# Designing a minibinder against a DUF2442 protein

The target is a bacterial DUF2442 domain-containing protein.

Target sequence: MTPSAPWRVTDVQPLPDYRLKVRFRDKTEGIVDLSRLVTGEGAGVFAALRDPALFAQVRVECGAVTWPGGLDLAPDAMHEVIRQRGEWVPD

Starting binder sequence: MKTITLEIDGIEFRFVKKSASLYGGGFRASNLDSPELAYVPFLNSKYEKKDHAVIDLGDYTITISPENTEKIREALR

Structure prediction before any mutation:
């Protein structure tokens, strides 16, 4: 284990169709595709991201992909899947 | 809002539950000098379940014992 977290997010860029390009401290990069989650029946509070203006306000806060309103993506879970598969498609 | 305060590695941390965190425990940790993100990696069927959380302080991490992770989860549920 490194002294710092390799899964800390350093950059996020919103892409069309509820996708994100993310980069981590260990230089891992990949795509997060939230379209199924955001538009599906299991969206819960993440349904707010259907608003493209809100989706576009994504940022990195304390090493995590975060939107206004306190929505975030778990950086360690995202890193694990992206490291293995290049992309994360939660549903 | 529910909180719990624990001393870990000589540092007093205050944990709160975030409003929503996808596939994370949804906890945030802070102390007097900095807010930090702590996650509780109790991932379900898609990912390996973990019994410990990690506080990311930027330059290093603190691993929270399984006992303390369970205390946080119970207090903030």
């Amino acid at each position: 284990m490194t002294p710092s977290a390799p899964w800390r997010v350093t950059d996020v860029q919103p892409l069309p169709d509820y996708r994100l390009k993310v980069r981590f401290r260990d230089k891992t990069e990949g795509i997060v595709d939230l379209s199924r989650l955001v538009t599906g029946e299991g969206a819960g509070v993440f349904a707010a991201l259907r608003d493209p203006a809100l989706f576009a306000q994504v940022r990195v806060e304390c090493g995590a992909v975060t939107w206004p309103g306190g929505l975030d993506l778990a950086p360690d879970a995202m890193h694990e899947v992206i490291r293995q598969r290049g992309e994360w498609v939660p549903d | 809002m529910k909180t719990i305060t624990l001393e870990i590695d000589g540092i007093e941390f205050r944990f709160v539950k975030k409003s929503a965190s996808l596939y994370g425990g949804g906890f945030r940790a802070s102390n007097l000098d900095s807010p930090e993100l702590a996650y509780v990696p109790f991932l379900n069927s898609k990912y390996e379940k973990k019994d410990h959380a990690v506080i990311d302080l930027g330059d290093y991490t603190i691993t929270i014992s399984p006992e303390n992770t369970e205390k946080i989860r119970e207090a903030l549920r």

All structures and binding outcomes here are predicted, and none has been measured.

1. Are the binder swaps Pro35Leu and Lys46Leu deleterious to binding? Yes, together they are predicted to be, so the starting binder remains the working design. Neither Pro35, in strand 5, nor Lys46, in a loop, has a steady target contact, yet the mutant cannot be placed reliably on the target. The contacts do not explain this loss.

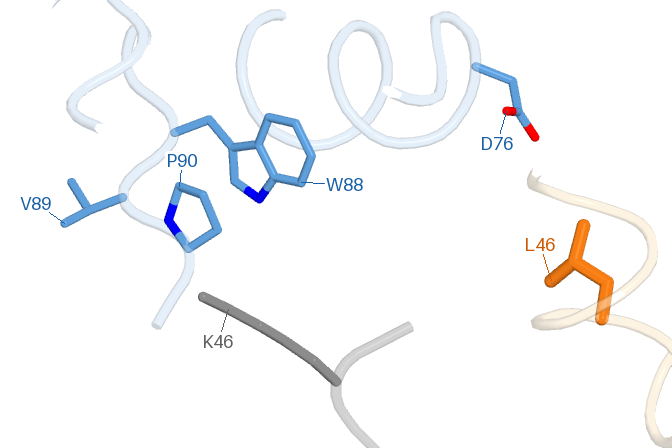
Lys46Leu, with the old side chain in gray, the new one in orange, and target Asp76, Trp88, Val89 and Pro90 in blue. Here and below, any dashes link polar atoms that lie close in one sampled model; a bond that most other predictions lack is treated as absent in the text.

2. Would you expect Lys18His with Tyr39Glu to destabilise the complex? Yes, it is likely destabilised. The binder's loop residue Lys18 forms a salt bridge with target Asp72, while Tyr39, in strand 5, has no consistent partner. Removing a positive charge and adding a negative one may suit this acidic surface poorly, but the mutant's pose is uncertain and neither swap can be blamed alone.

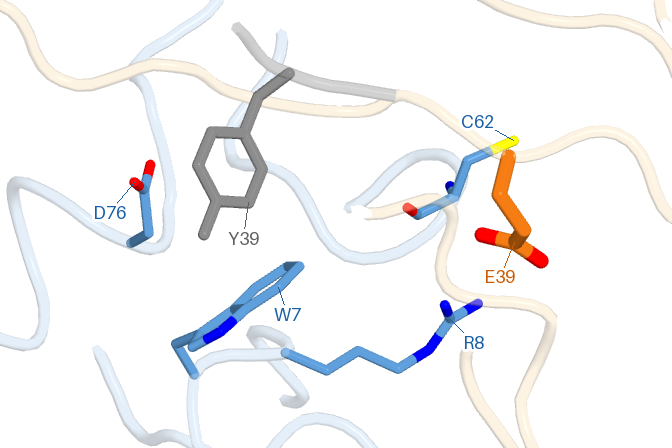
Tyr39Glu, shown with target Trp7, Arg8, Cys62 and Asp76.

3. What is your call on Lys18Tyr: keep, cut, or indifferent? Indifferent; predicted binding is about flat, and the working design stays. Tyrosine cannot replace the salt bridge to target Asp72, which suggests that this bridge is dispensable. With no dependable pose for the mutant, it is unclear whether the ring offers something in return.

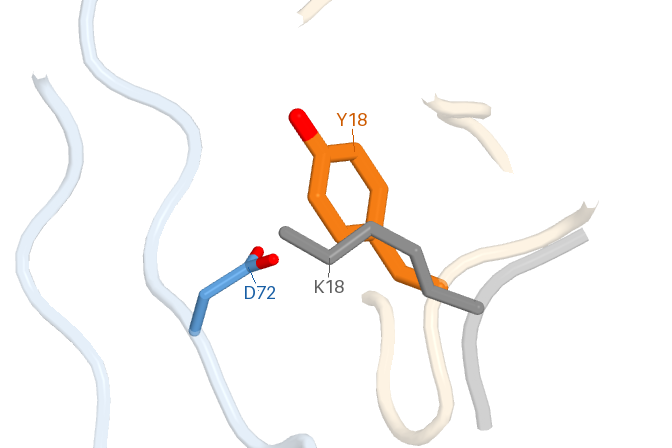
Lys18Tyr beside target Asp72.

4. Could Tyr39Phe with Tyr47Gln give the binder a tighter hold? No, the modelled hold is looser. The binder's loop residue Tyr47 rests against target Val81 and Trp88, a nonpolar patch that glutamine may cover less well than a ring does. However, Tyr39 loses its hydroxyl at the same time, and the mutant's placement is unresolved, so the cause stays open.

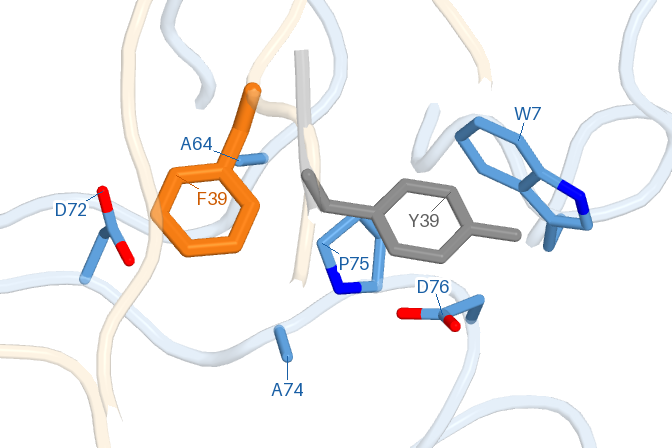
Tyr39Phe among target Trp7, Ala64, Asp72 and Pro75.

5. How does Leu37Asn alter the interaction between binder and target? It leaves the predicted interaction essentially unaltered and is not adopted. Binder Leu37, in strand 5, only grazes target Cys62, so a polar replacement may have little packing to lose at this stage. The asparagine's own contacts cannot be assigned with confidence.

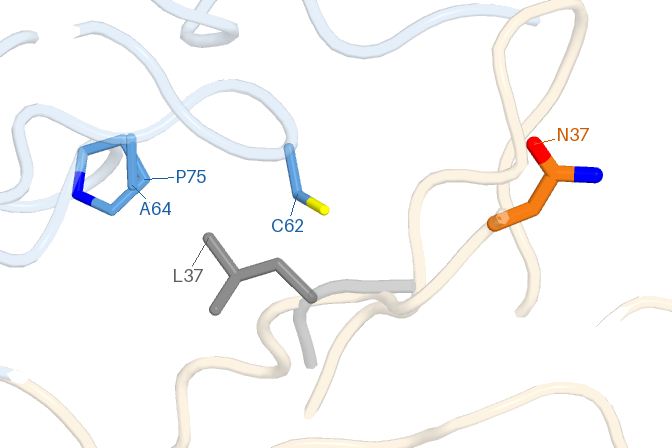
Binder Leu37Asn with target Cys62, Ala64 and Pro75.

6. Rank Pro35Gly against the working design: which binds more strongly? The mutant is predicted to be stronger and becomes the working design. Neither proline nor glycine makes a steady contact here, but binder Leu37 now settles against target Cys62, and binder Tyr47 gains contact with target Ala77. Glycine's flexibility may let strand 5 adjust. Simply removing proline may not suffice, since the pair containing Pro35Leu fares worse.

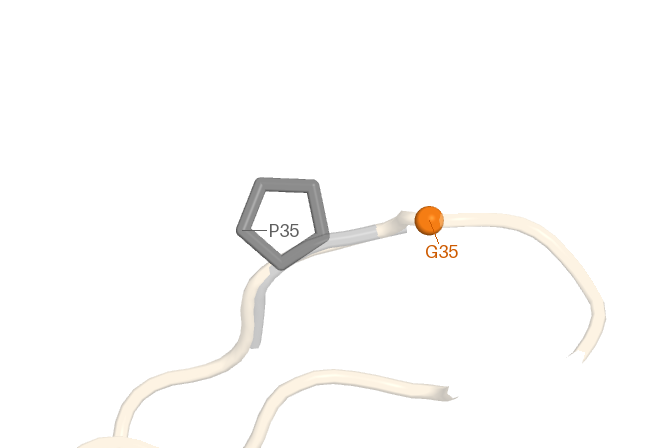
Pro35Gly, with no target residue close enough to be drawn.

7. Is Ser21Asn with Leu22Ile deleterious to binding? Yes, deleterious in the prediction, with no clear pose. Both positions lie in binder strand 3. Ser21 hydrogen-bonds to target Asp72, while Leu22 nestles among target Leu37, Phe46, Leu73, Trp88 and Pro90 and pairs its backbone with target Asp72 and Ala74. A longer polar group at 21, or branching nearer the backbone at 22, could spoil this close fit.

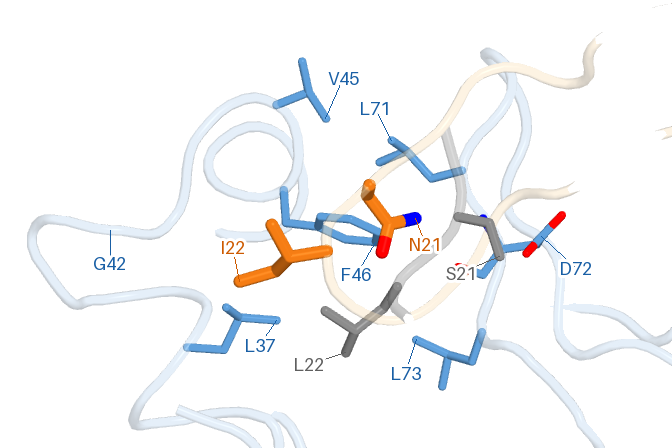
Ser21Asn and Leu22Ile with target Leu37, Phe46, Asp72 and Leu73.

8. Would you expect Leu43Arg to destabilise the complex? Yes, the modelled complex is greatly destabilised. Leu43 sits in a binder loop with no lasting target contact, and the mutant has no trustworthy pose, so contacts offer no explanation. One possibility is that the loop needs a nonpolar residue here to hold its shape.

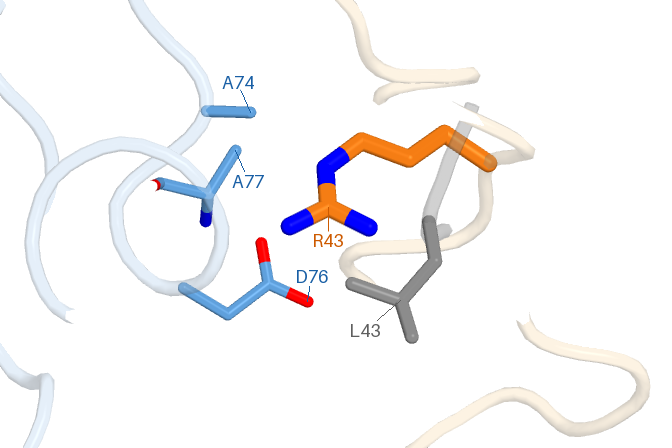
Leu43Arg near target Ala74, Asp76 and Ala77.

9. Make a call on Lys18Tyr with Leu22Pro: keep, cut, or indifferent? Cut; computed binding worsens, and the binder shifts. Its Lys18 by now only brushes target Gly70, whereas Tyr18 lies along target Asp72 to Pro75. Pro22 moves to target Ala77, Met78, Val81 and Trp88, giving up most of leucine's pocket and its backbone pairing, while binder Ser19 pairs with target Asp72 instead. Proline has no backbone NH to donate, which makes it the likelier culprit, given that Lys18Tyr alone is neutral in the starting binder.

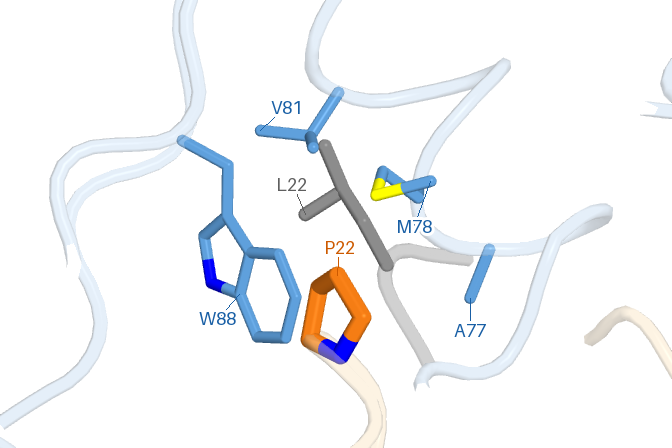
Leu22Pro with target Ala77, Met78, Val81 and Trp88.

10. Could Ala20Thr give the binder a tighter hold? No, the predicted hold is far looser. Ala20, in strand 3, forms backbone hydrogen bonds with target Gly70 and Asp72, and the mutant finds no convincing position on the target. Threonine branches right next to the backbone and carries a hydroxyl, so its shape or polarity may disturb that pairing.

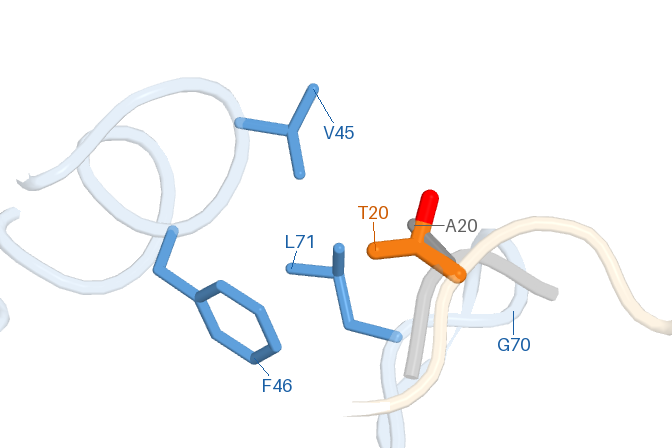
Ala20Thr with target Val45, Phe46, Gly70 and Leu71.

11. How do Ser21His and Leu37Met together alter the interaction? The computed interaction is sharply diminished, and the pose becomes uncertain. In the working design, Ser21 bonds to target Asp72 and Leu37 leans on target Cys62. Both mutants that enlarge Ser21 lose ground, hinting at limited room there, although each carries a second swap that could be responsible.

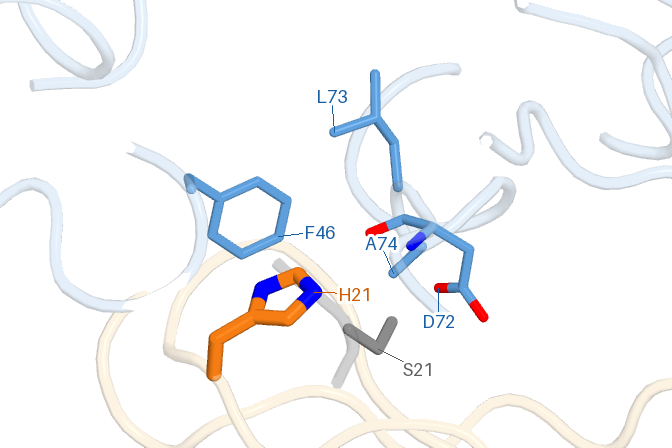
Ser21His with target Phe46, Asp72, Leu73 and Ala74.

12. Rank Leu22Thr with Leu43Asn against the working design: which binds more strongly? The working design does, by a wide predicted margin, and the mutant cannot be positioned reliably. Small, polar threonine would probably fill the pocket around target Phe46, Leu73 and Trp88 poorly. Yet binder Leu43 is already known to be sensitive despite lacking steady contacts, so either swap could contribute.

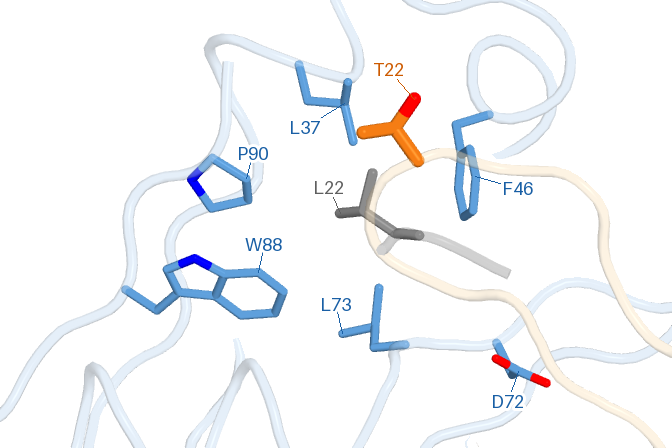
Leu22Thr with target Leu37, Phe46, Leu73, Trp88 and Pro90.

13. Is the binder swap Leu37Ile deleterious to binding? Yes, it is predicted to be. Leucine sits against target Cys62, whereas isoleucine hardly reaches it, and binder Tyr47 loses target Ala77. These are the very contacts gained with Pro35Gly. Side-chain shape may matter now that position 37 is engaged, which would explain why asparagine is tolerated in the starting binder.

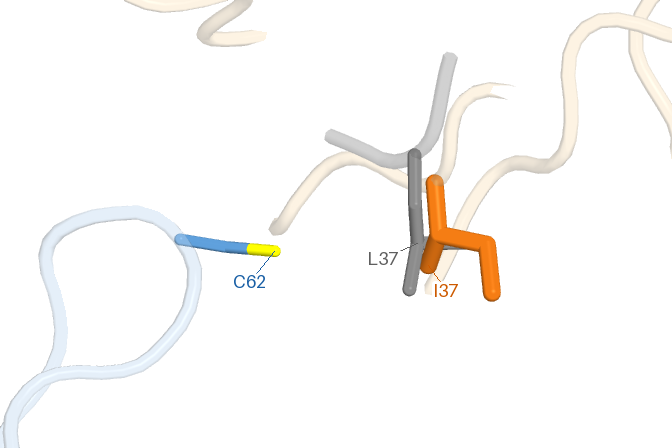
Binder Leu37Ile beside target Cys62.

14. Would you expect Asp56Gly with Asp59Phe to destabilise the complex? Yes, severe destabilisation is predicted. Asp56, in binder strand 6, touches target Trp7 and forms a salt bridge with target Arg8, while Asp59, in the following loop, bridges to target Arg25. Neither replacement is charged, and no reliable pose emerges. This basic patch probably wants acidic partners, though the two effects cannot be separated.

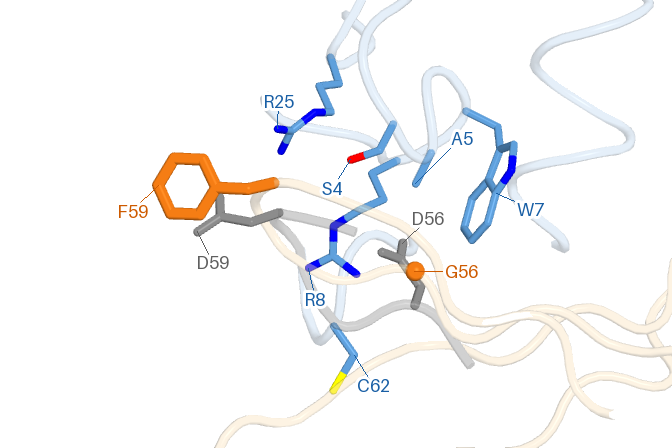
Asp56Gly and Asp59Phe with target Trp7, Arg8 and Arg25.

15. What about Asp9Leu with Tyr23Phe: keep, cut, or indifferent? Cut; modelled binding worsens greatly. Both are binder loop positions: Asp9 has no steady target partner, and Tyr23 lies against target Trp88 and Pro90. Phenylalanine keeps the ring, so the old contacts do not readily explain the drop, and the new ones are uncertain. The missing hydroxyl or a disturbed loop at position 9 could be involved.

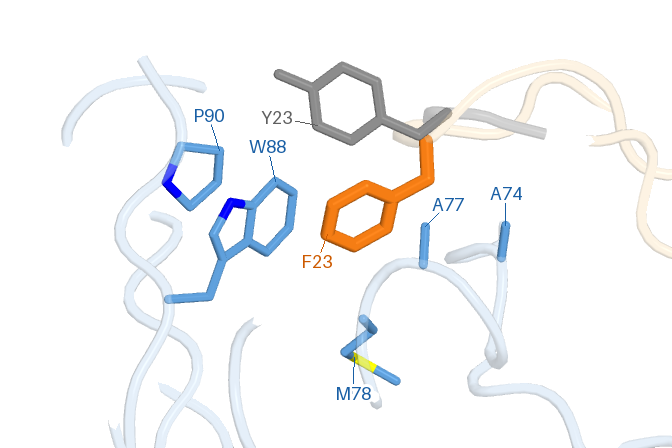
Tyr23Phe with target Ala77, Met78, Trp88 and Pro90.

16. Could Ala20Tyr with Pro41Tyr give the binder a tighter hold? Yes, a tighter hold is predicted, and both swaps enter the working design. Tyr20 keeps the backbone bonds to target Gly70 and Asp72 and adds contact with target Val45. In strand 5, Pro41 touches target Trp7 and Asp76, whereas Tyr41 meets Trp7 and Pro75. Either ring may help by covering nonpolar surface. Since tyrosine fits at position 20, threonine's trouble there is probably not size.

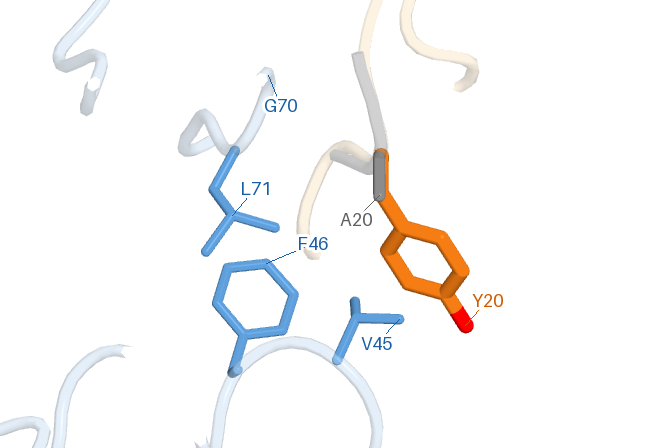
Ala20Tyr with target Val45, Phe46, Gly70 and Leu71.

17. How do Gly58Leu and Thr61Ser together alter the interaction? The predicted interaction is greatly enhanced, and both are carried forward. In its loop, Leu58 keeps glycine's backbone hydrogen bond to target Arg25 and adds one to target Ser4. In strand 7, Ser61 retains the bonds to target Thr2 and Pro3 but loses threonine's packing against Ser4 and Ala5. Elsewhere, binder Tyr41 and Tyr47 gain contact with target Asp76, and binder Asp56 bonds to the backbone of target Ala5. The pair may let the target's N-terminal stretch seat better, though neither swap can claim the credit alone.

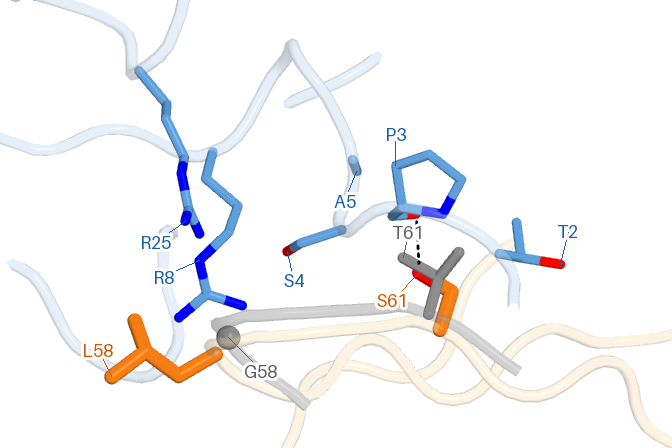
Gly58Leu and Thr61Ser with target Thr2, Pro3, Ser4, Ala5 and Arg25.

The best design overall carries Ala20Tyr, Pro35Gly, Pro41Tyr, Gly58Leu and Thr61Ser. It is predicted to bind far better than the starting binder, and its interface is modelled with confidence.

Final binder sequence: MKTITLEIDGIEFRFVKKSYSLYGGGFRASNLDSGELAYVYFLNSKYEKKDHAVIDLLDYSITISPENTEKIREALR

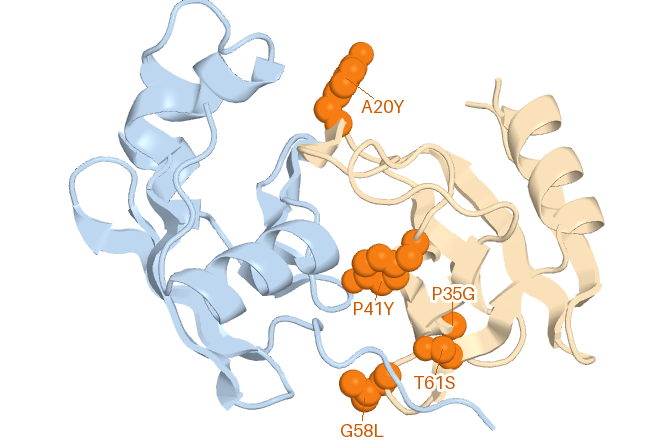
The whole final complex, with the target in pale blue, the binder in pale orange, and side chains that differ from the start as orange spheres.

What does this target want from a binder? The predictions favor a strand at binder positions 20 to 22 whose backbone pairs with target Gly70, Asp72 and Ala74. Along it, they favor leucine at 22 to fill the hydrophobic pocket and a small hydrogen-bonding serine at 21 for target Asp72, with room for tyrosine at 20 against target Val45.

Beside that strand, the favored design has glycine at 35 and leucine at 37, which meets target Glu61 and Cys62. The binder's aromatic Tyr23, Tyr39, Tyr41, Phe42 and Tyr47 cover a surface that includes target Trp7, Pro75, Asp76, Ala77 and Trp88. Charges are complementary: binder Arg28 pairs with target Glu61 and Asp72, and binder Asp56 with target Arg8. Leu58 and Ser61, favored as a pair, hold the target's N-terminal stretch largely through backbone hydrogen bonds.

The predictions disfavor threonine at binder position 20, isoleucine at 37 and arginine at 43, each tested alone. With less certainty about the individual cause, they also disfavor paired swaps that replace Leu22, enlarge Ser21, remove the ring of Tyr47, strip the charges from Asp56 and Asp59, or combine Asp9Leu with Tyr23Phe. Positions without steady target contacts deserve care too, since swaps there can move predicted binding in either direction.